A three-helix minibinder against a DUF3225 domain-containing protein

The target is a DUF3225 domain-containing protein from a Verrucomicrobiota bacterium, and the sequence shown may be one domain of it. The binder is a 66-residue minibinder. Every structure and every verdict on binding described here was computed; none was measured in a laboratory.

Target sequence: MHRKLKTVFLALVWLTAASAWPAVASSADPVWAFDSVSPDGPDERSSARQVYLLIMRQVAAWNSQDIEGFMAAYWRSPKLVYLDDGEQIFGWDQLYANYLNGFSDRSLMGYLEAQRVKVQMLEPDMAYVLLWWDMLMGRPRSKVVGTSTLVVRRLGDDWKIVASHTTSLQP

Starting binder sequence: SSSPRQLAYQPLQFKALMRGNEDKLEELYAQVENDDELSDEEKENLLEDIEEAIASVRRGKRRAAA

Predicted complex (target, then binder):
């Protein structure tokens, strides 16, 4: 429950106070535009960097054709929320089965790039992520472009994606 | 480079592949077969790519059922 951050979009004093972190994004859109400072900085900046690194590890796993490593970024639970262009995939096991079935020929996985990642800490243990990605498909050799919104939670010592909504943009 | 028509099919194929959705891939195959705006070469290339995607999904499903 976000009782103390009643409505981030209502901008008044509340929004400016809640968003007044020192690391204001530069004119370039860096891979992580929120709180992009030293990993040893304040806890909020450190947590945002850990979430960013979770996303980057997931991208690296895809590009190594490591479906298990890719799936490790997700909360391993039947309660995992995953939407893809309005279609829901029900839980971790079904999502994993979809990727294993689809990419039994791993050469079809292609090459994934995170073009832009924005991380906003909503709570000490919860982040909201905006991700712009593209995929150079393995076959055919053409590009798919998309965006994802993610909810990421700290579960024990690990950050996990607990909800994801992905949309694909037409080229 | 690919034509606009060919480019419209390719993301749909990839999405169906990511979902492991054999039925959607077969639907796309039929759509390409019947698409009179594709050249014969474009059609042959798309169908070959879709056949590979279908084969991948079918192998994956056979392994999961074992």
């Amino acid at each position: 429950m976000h009782r103390k951050l009643k409505t981030v979009f209502l901008a008044l004093v509340w929004l400016t106070a809640a968003s007044a972190w020192p690391a204001v994004a530069s004119s370039a859109d860096p891979v992580w535009a929120f709180d992009s400072v030293s990993p040893d900085g304040p806890d909020e900046r450190s947590s945002a960097r850990q979430v960013y690194l979770l996303i980057m590890r997931q991208v690296a796993a895809w590009n190594s054709q490591d479906i298990e490593g890719f799936m490790a970024a997700y909360w391993r639970s039947p309660k995992l929320v995953y939407l893809d262009d309005g279609e829901q995939i029900f839980g971790w096991d079904q999502l994993y089965a979809n990727y294993l079935n689809g990419f039994s020929d791993r050469s079809l996985m292609g090459y994934l790039e995170a073009q832009r990642v924005k991380v906003q800490m909503l709570e000490p243990d919860m982040a909201y992520v905006l991700l712009w990605w593209d995929m150079l498909m393995g076959r055919p050799r053409s590009k798919v472009v998309g965006t994802s919104t993610l909810v990421v939670r700290r579960l024990g010592d690990d950050w996990k994606i607990v909800a994801s909504h992905t949309t694909s943009l037409q080229p | 480079s690919s034509s606009p028509r060919q480019l419209a099919y390719q993301p749909l194929q990839f999405k169906a592949l990511m979902r492991g959705n054999e039925d959607k891939l077969e639907e796309l195959y039929a759509q390409v077969e019947n698409d009179d705006e594709l050249s014969d070469e474009e059609k042959e290339n798309l169908l070959e790519d879709i056949e590979e995607a279908i084969a991948s999904v079918r192998r994956g499903k056979r392994r999961a059922a074992a």

In the starting model, the binder's helices 1 and 3 lay against the target. On helix 1, F14 and L17 sat among greasy target residues, including F103, M135, M137 and L108, and M18 packed against Y99 and F103. Nearby, K15 and R19 paired with the target acids D85, D84 and E87. P11 touched V144, while Q10 packed against P140 and hydrogen-bonded to S142. On helix 3, E48 and D49 formed salt bridges with the target's R139, and S56 hydrogen-bonded with the stretch from G102 to D105. Each design below changed the running best, and replaced it only if predicted to be better.

1. The first swap was R59A, on helix 3 of the binder. Its predicted affinity was flagged flat, so the starting design remained the running best. R59 had only grazed the target's S104 and D105, and A59 still brushed S104. Nearby, the binder's E52 picked up a salt bridge with R139. Cutting back a side chain that did so little probably had little to cost.

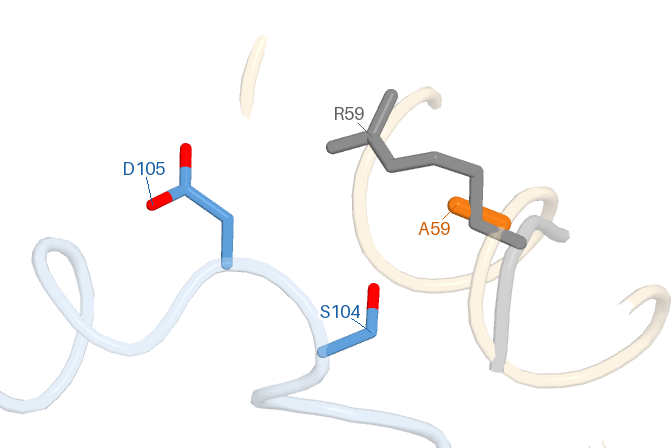
R59A on the binder, with the old side chain in gray, the new one in orange and the target's S104 and D105 in blue. The close-ups each come from a single predicted structure, whose polar contacts are dashed; the description keeps to bonds found in a majority of the models.

2. The next design carried E52W, also on helix 3. Against the running best, it was predicted to be a better binder, and it became the new running best. E52 had rested against the target's R139 but also sat near D105, an acid like itself. W52 kept the packing on R139 without the negative charge, and the binder's P11 now touched Q170. Relief from the repulsion near D105, with a broad aromatic surface kept against R139, may explain the gain.

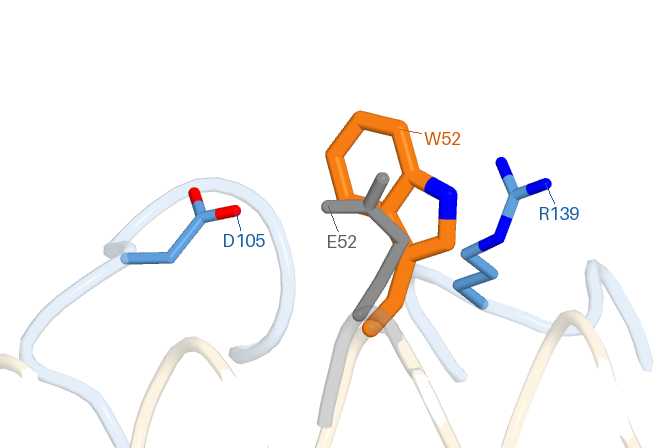
E52W on the binder, beside the target's D105 and R139.

3. A8R came next, near the start of helix 1. With it introduced, the predicted affinity of the binder for the target held steady, and the running best stayed in place. Neither A8 nor R8 made a lasting contact with the target, although P11 lost its packing on Q170. A longer, charged side chain that finds no partner would be expected to add little.

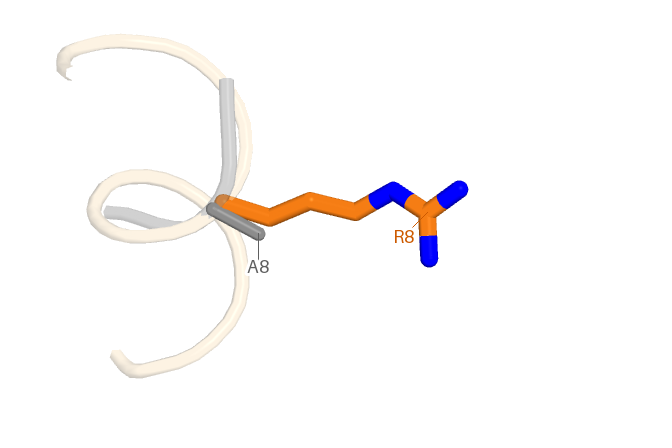
A8R on the binder, with no target residue close enough to be drawn.

4. The double swap L17S/D49L changed helices 1 and 3 together. Its predicted affinity was flagged sharply down, and it was not carried forward. L17 had packed on G102, F103 and L108 of the target; S17 kept only F103. D49 had packed on R139 and P140 and formed a salt bridge with R139, whereas L49 made only glancing contacts. M18 and W52 gained some packing, which evidently did not compensate. Losing greasy surface at 17 and charge pairing at 49 could each have hurt, and this design cannot separate them.

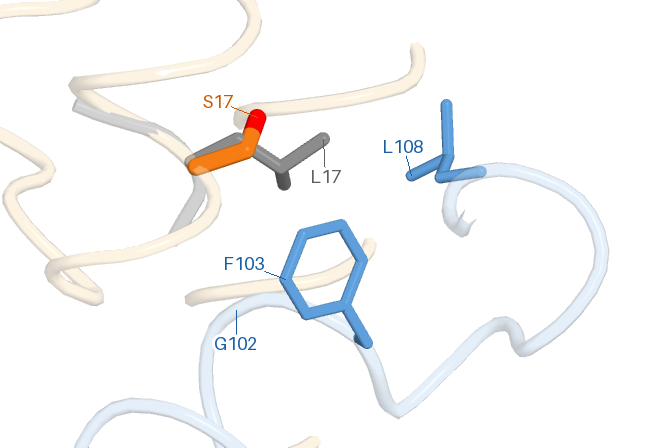
L17S, from the double swap L17S/D49L, beside the target's G102, F103 and L108.

5. R63A fell near the end of helix 3. Against the running best, it was predicted to leave the binder unchanged, so the running best stood. R63 had sat near the target's R106, positive beside positive, and A63 made no steady contact. P11 also lost its touch on Q170. The like charges were probably too weakly engaged for their removal to matter.

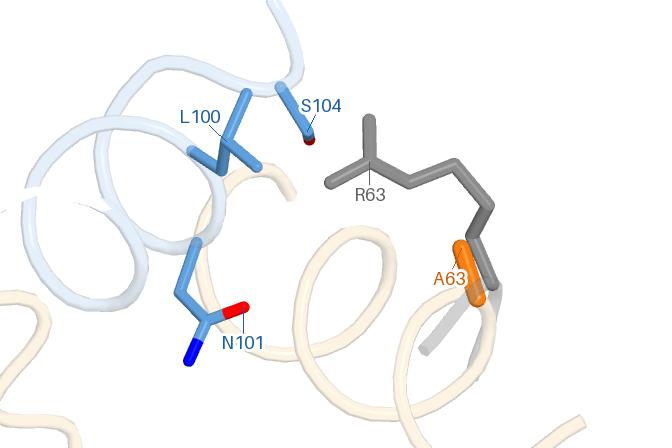
R63A on the binder, beside the target's L100, N101 and S104.

6. S56Y/R63N followed, both on helix 3. With the pair introduced, the predicted affinity fell a long way, and the running best was kept. S56 had been a hub of hydrogen bonds: its side chain bonded to S104 and to the backbone of G102, S104 and D105, while its own backbone also bonded to S104. The model could not place Y56 or N63 reliably, so no replacement contacts can be described. Tyrosine is much bulkier than serine, which makes S56Y a reasonable suspect, but the swaps were made together.

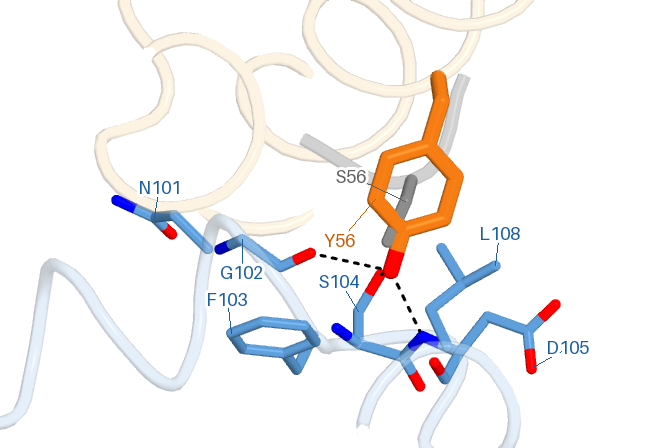
S56Y, from the double swap S56Y/R63N, beside the target's N101, G102, F103, S104, D105 and L108.

7. L7M exchanged one greasy side chain for another on helix 1. Its predicted affinity was flagged flat, and the running best did not change. The backbone of L7 had hydrogen-bonded to the target's Q170; M7 merely grazed that residue. R19 also lost its packing on D84. Leucine and methionine are similar in size and greasiness, which may be why the exchange mattered so little.

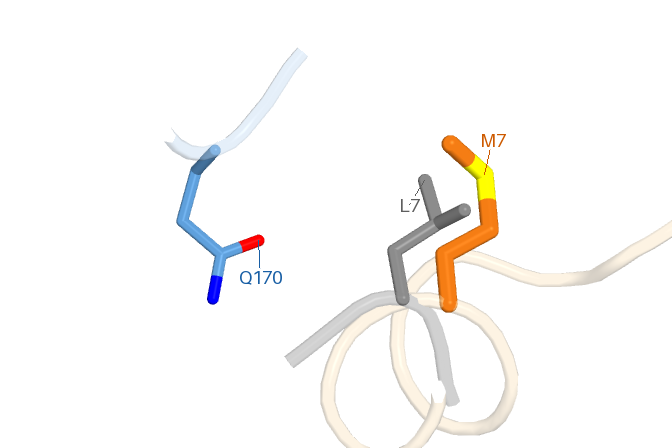
L7M on the binder, beside the target's Q170.

8. R63K returned to position 63, this time keeping the positive charge. Against the running best, it was predicted to give an equivalent binder, and it was set aside. R63 had been close to the like-charged R106 of the target, while K63 settled on nothing in particular. D49 lost its packing on R139. Since alanine had also been neutral here, the side chain at 63 probably contributes little.

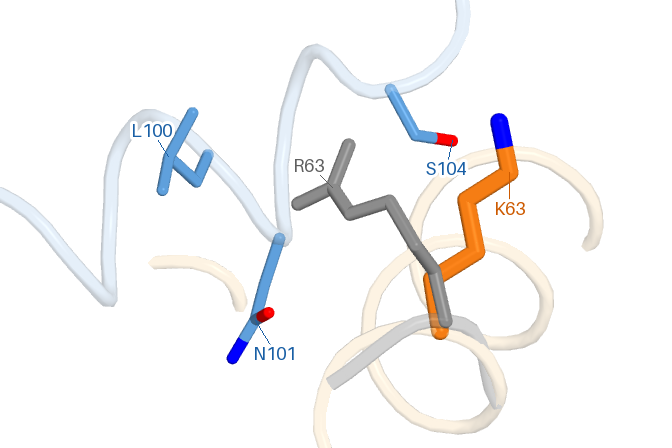
R63K on the binder, beside the target's L100, N101 and S104.

9. P11L/D49N paired a swap on helix 1 with one on helix 3. With both introduced, the predicted affinity rose, and the design became the running best. P11 had packed on the target's Q170; L11 packed on V144 instead. D49 had paired with R139 by charge, while N49 hydrogen-bonded to R139 and still packed on P140. R19 lost its packing on D84. Leucine's greasy side chain suits V144, and asparagine stayed polar beside R139, but the gain belongs to the pair, not to either swap alone.

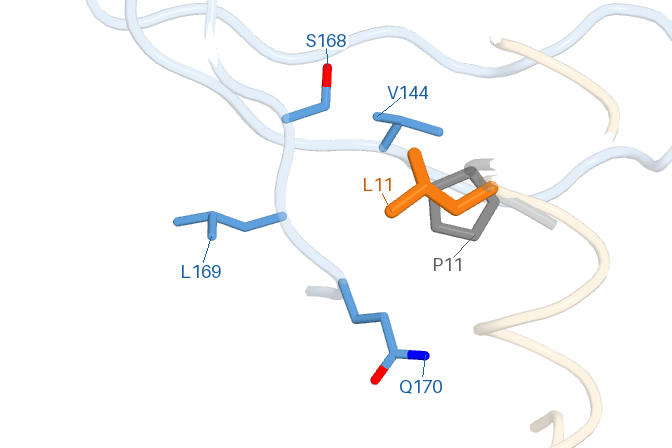
P11L, from the double swap P11L/D49N, beside the target's V144, S168, L169 and Q170.

10. K15G/R59A removed two long, positive side chains. Its predicted affinity was flagged sharply down, and the running best remained. K15 had formed salt bridges with the target's D84 and D85 and a hydrogen bond to S168. R59, in this background, hydrogen-bonded to S104. Neither G15 nor A59 could be placed reliably. R59A alone had been neutral, so losing the lysine's charge is the likelier cause, though R59 had touched the target less in that earlier test.

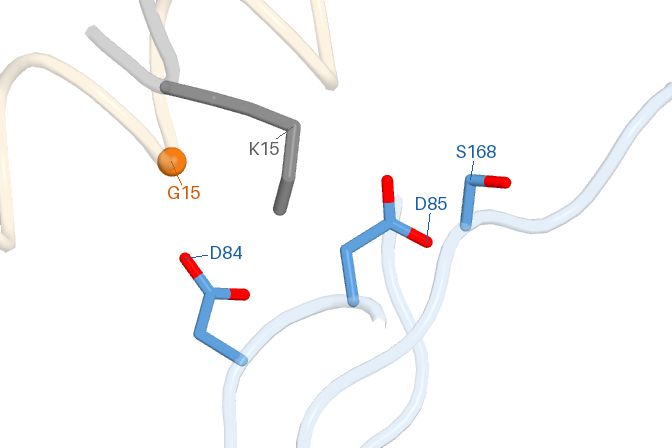
K15G, from the double swap K15G/R59A, beside the target's D84, D85 and S168.

11. A8R was tried again, now on the newer background. Against the running best, it was once more predicted to leave the binder unchanged, and it was not kept. A8 had only skimmed the target's Q170, and R8 made no steady contact. As before, the arginine seems to have found no partner to reward its length or charge.

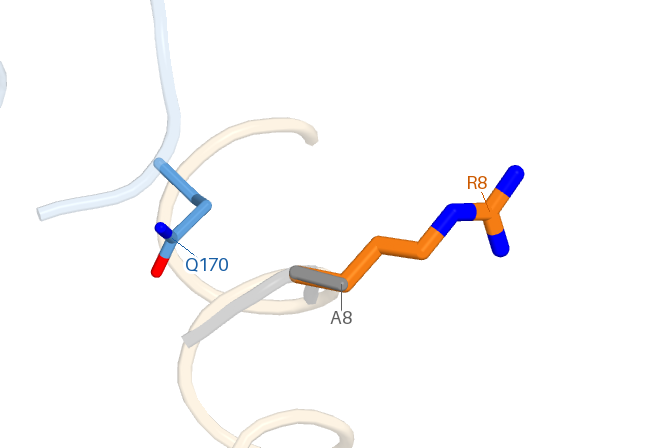
A8R on the newer background, beside the target's Q170.

12. F14Y/N49F altered one aromatic residue and introduced another. With the pair in place, the predicted affinity fell heavily, and the running best was retained. Y14 still packed on M135 and M137, added F103 and V144, and hydrogen-bonded to the backbone of M109. F49 gave up the hydrogen bond to R139 and the packing on P140, touching M137 instead. Elsewhere, L11 lost V144 and Q13 lost its bond to the backbone of R139. Replacing a polar side chain beside R139 with a greasy one may have contributed, but the two swaps cannot be untangled here.

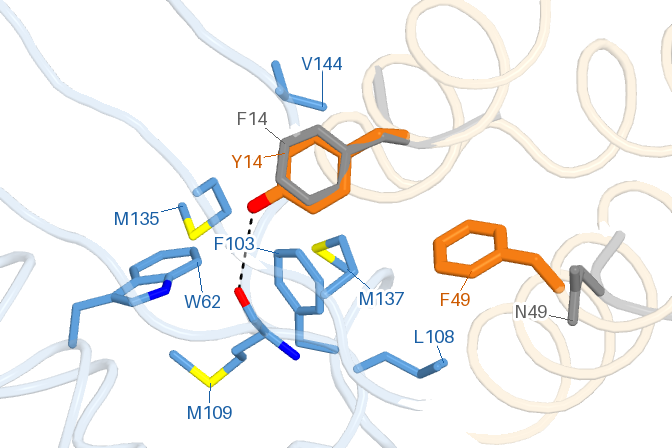
F14Y/N49F on the binder, beside the target's W62, F103, L108, M109, M135, M137 and V144.

13. Q10L/N45D touched helix 1 and helix 3. Its predicted affinity was flagged flat, leaving the running best as it was. L10 kept the packing on the target's P140 but lost the hydrogen bond to S142; position 45 had no steady contact before or after. F14 gained packing on W133, V144 and S168, while K15 lost its salt bridge with D84 and its hydrogen bond to S168. Those gains and losses may have roughly cancelled.

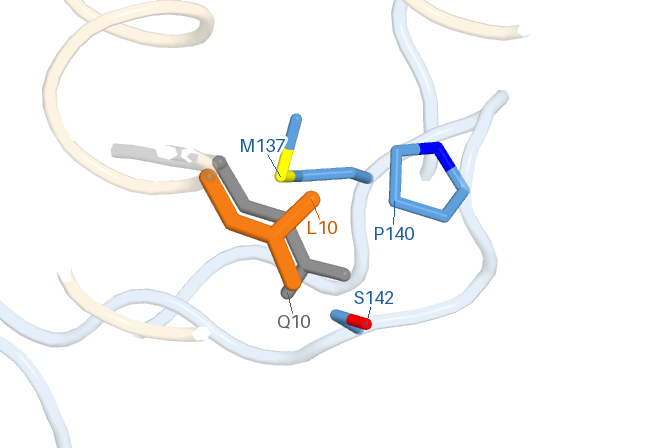
Q10L, from the double swap Q10L/N45D, beside the target's M137, P140 and S142.

14. W52E restored the original glutamate on helix 3. Against the running best, it was predicted to bind about equally well, so W52 stayed. E52 packed on R139, as W52 had, and added a salt bridge to it. In exchange, E48 lost its salt bridge with R139, N49 lost its hydrogen bond there, and G60 lost a backbone bond to S104. The new charge pairing may simply have offset the old contacts, so tryptophan's earlier advantage appears to depend on the background.

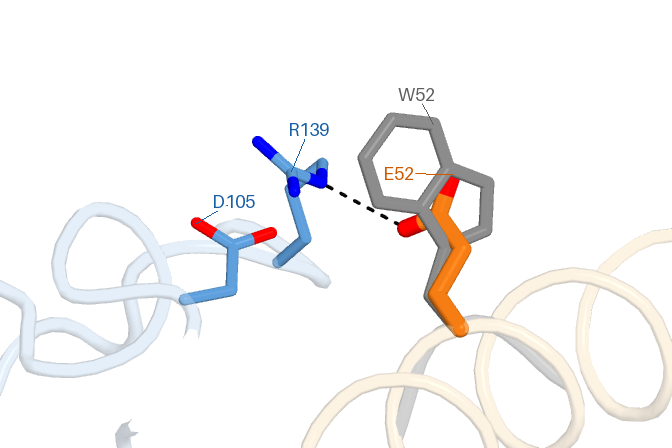
W52E on the binder, beside the target's D105 and R139.

15. S56N tested position 56 by itself. With it introduced, the predicted affinity of the binder for the target fell, and the running best was unchanged. N56 kept much of the hydrogen bonding to G102, S104 and D105, and even packed on S104, D105 and L108. It lost its side-chain bond to the backbone of S104, while K15 and G60 lost bonds to S168 and S104. Asparagine is larger than serine, and this spot may have little room to spare.

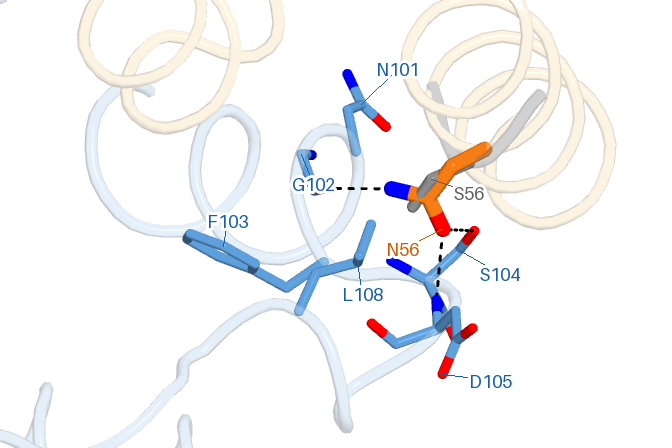
S56N on the binder, beside the target's N101, G102, F103, S104, D105 and L108.

16. M18R put a positive charge on helix 1. Its predicted affinity was flagged up, and it became the running best. M18 had packed on Y99 and F103. R18 kept Y99, gave up F103, and gained a salt bridge with D84 and a hydrogen bond to S168. K15 lost its own links to D84 and S168, while F14 gained packing on W133 and V144. An arginine suits an acidic neighbor such as D84, which probably helped.

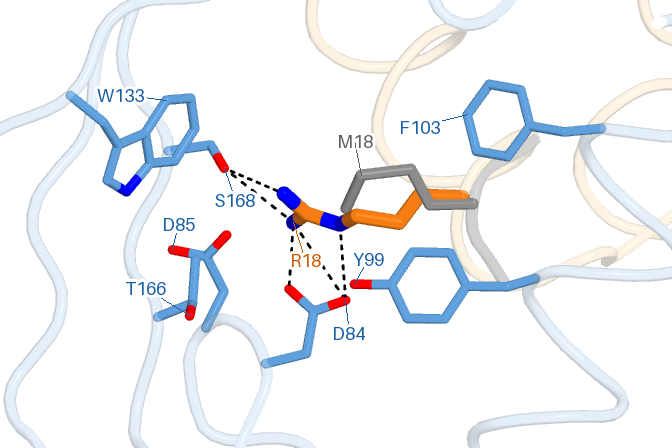
M18R on the binder, beside the target's D84, D85, Y99, F103, W133, T166 and S168.

17. N49V put a greasy side chain at position 49, with no other swap. Against the running best, it was predicted to leave a far poorer binder, and it was dropped. N49 had packed on R139 and P140; V49 kept only R139. Q13 lost its bond to the backbone of R139 and L11 its packing on L169, though F14 gained F103. A greasy side chain is probably a poor match for the charged R139, but the listed contacts do not fully explain so large a drop.

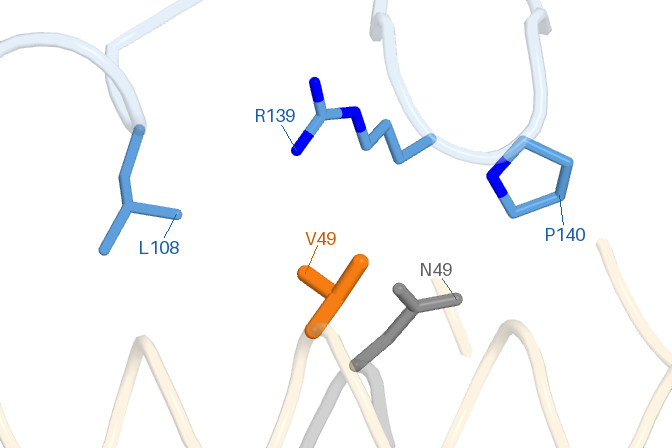
N49V on the binder, beside the target's L108, R139 and P140.

The overall best was therefore the design carrying E52W, P11L, D49N and M18R, predicted to bind far better than the starting design.

Final binder sequence: SSSPRQLAYQLLQFKALRRGNEDKLEELYAQVENDDELSDEEKENLLENIEWAIASVRRGKRRAAA

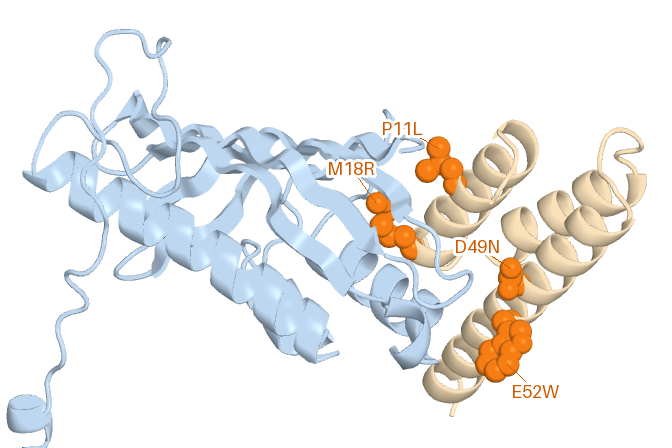
The whole final complex, with the target in pale blue, the binder in pale orange and the side chains that differ from the start as orange spheres.

What this target wants from a binder

The predictions favor a helix 1 that combines greasy and positive side chains. Positions 14 and 17 face the target's greasy patch, where F14 and L17 are the sensible residues to keep; both were changed only in losing pairs, so their individual worth is unproven. L11 suits the patch around V144, though its gain arrived with D49N. Positive charge suits the acids D84 and D85: arginine at 18 helped by itself, and keeping lysine at 15 looks prudent.

On helix 3, the predictions favor a small serine at 56, since asparagine alone was worse and tyrosine fared badly in a pair. Position 49 calls for a polar side chain near R139 and P140. Valine alone was far worse there, and leucine and phenylalanine both appeared in losing pairs. Position 52 is less settled: tryptophan helped early, yet glutamate later did as well.

Positions 8 and 63 look forgiving, as do the single swaps tried at 7 and 59, so they offer little obvious leverage. Above all, the predictions advise against greasy residues at 49, bulk at 56 and the loss of positive charge facing D84 and D85.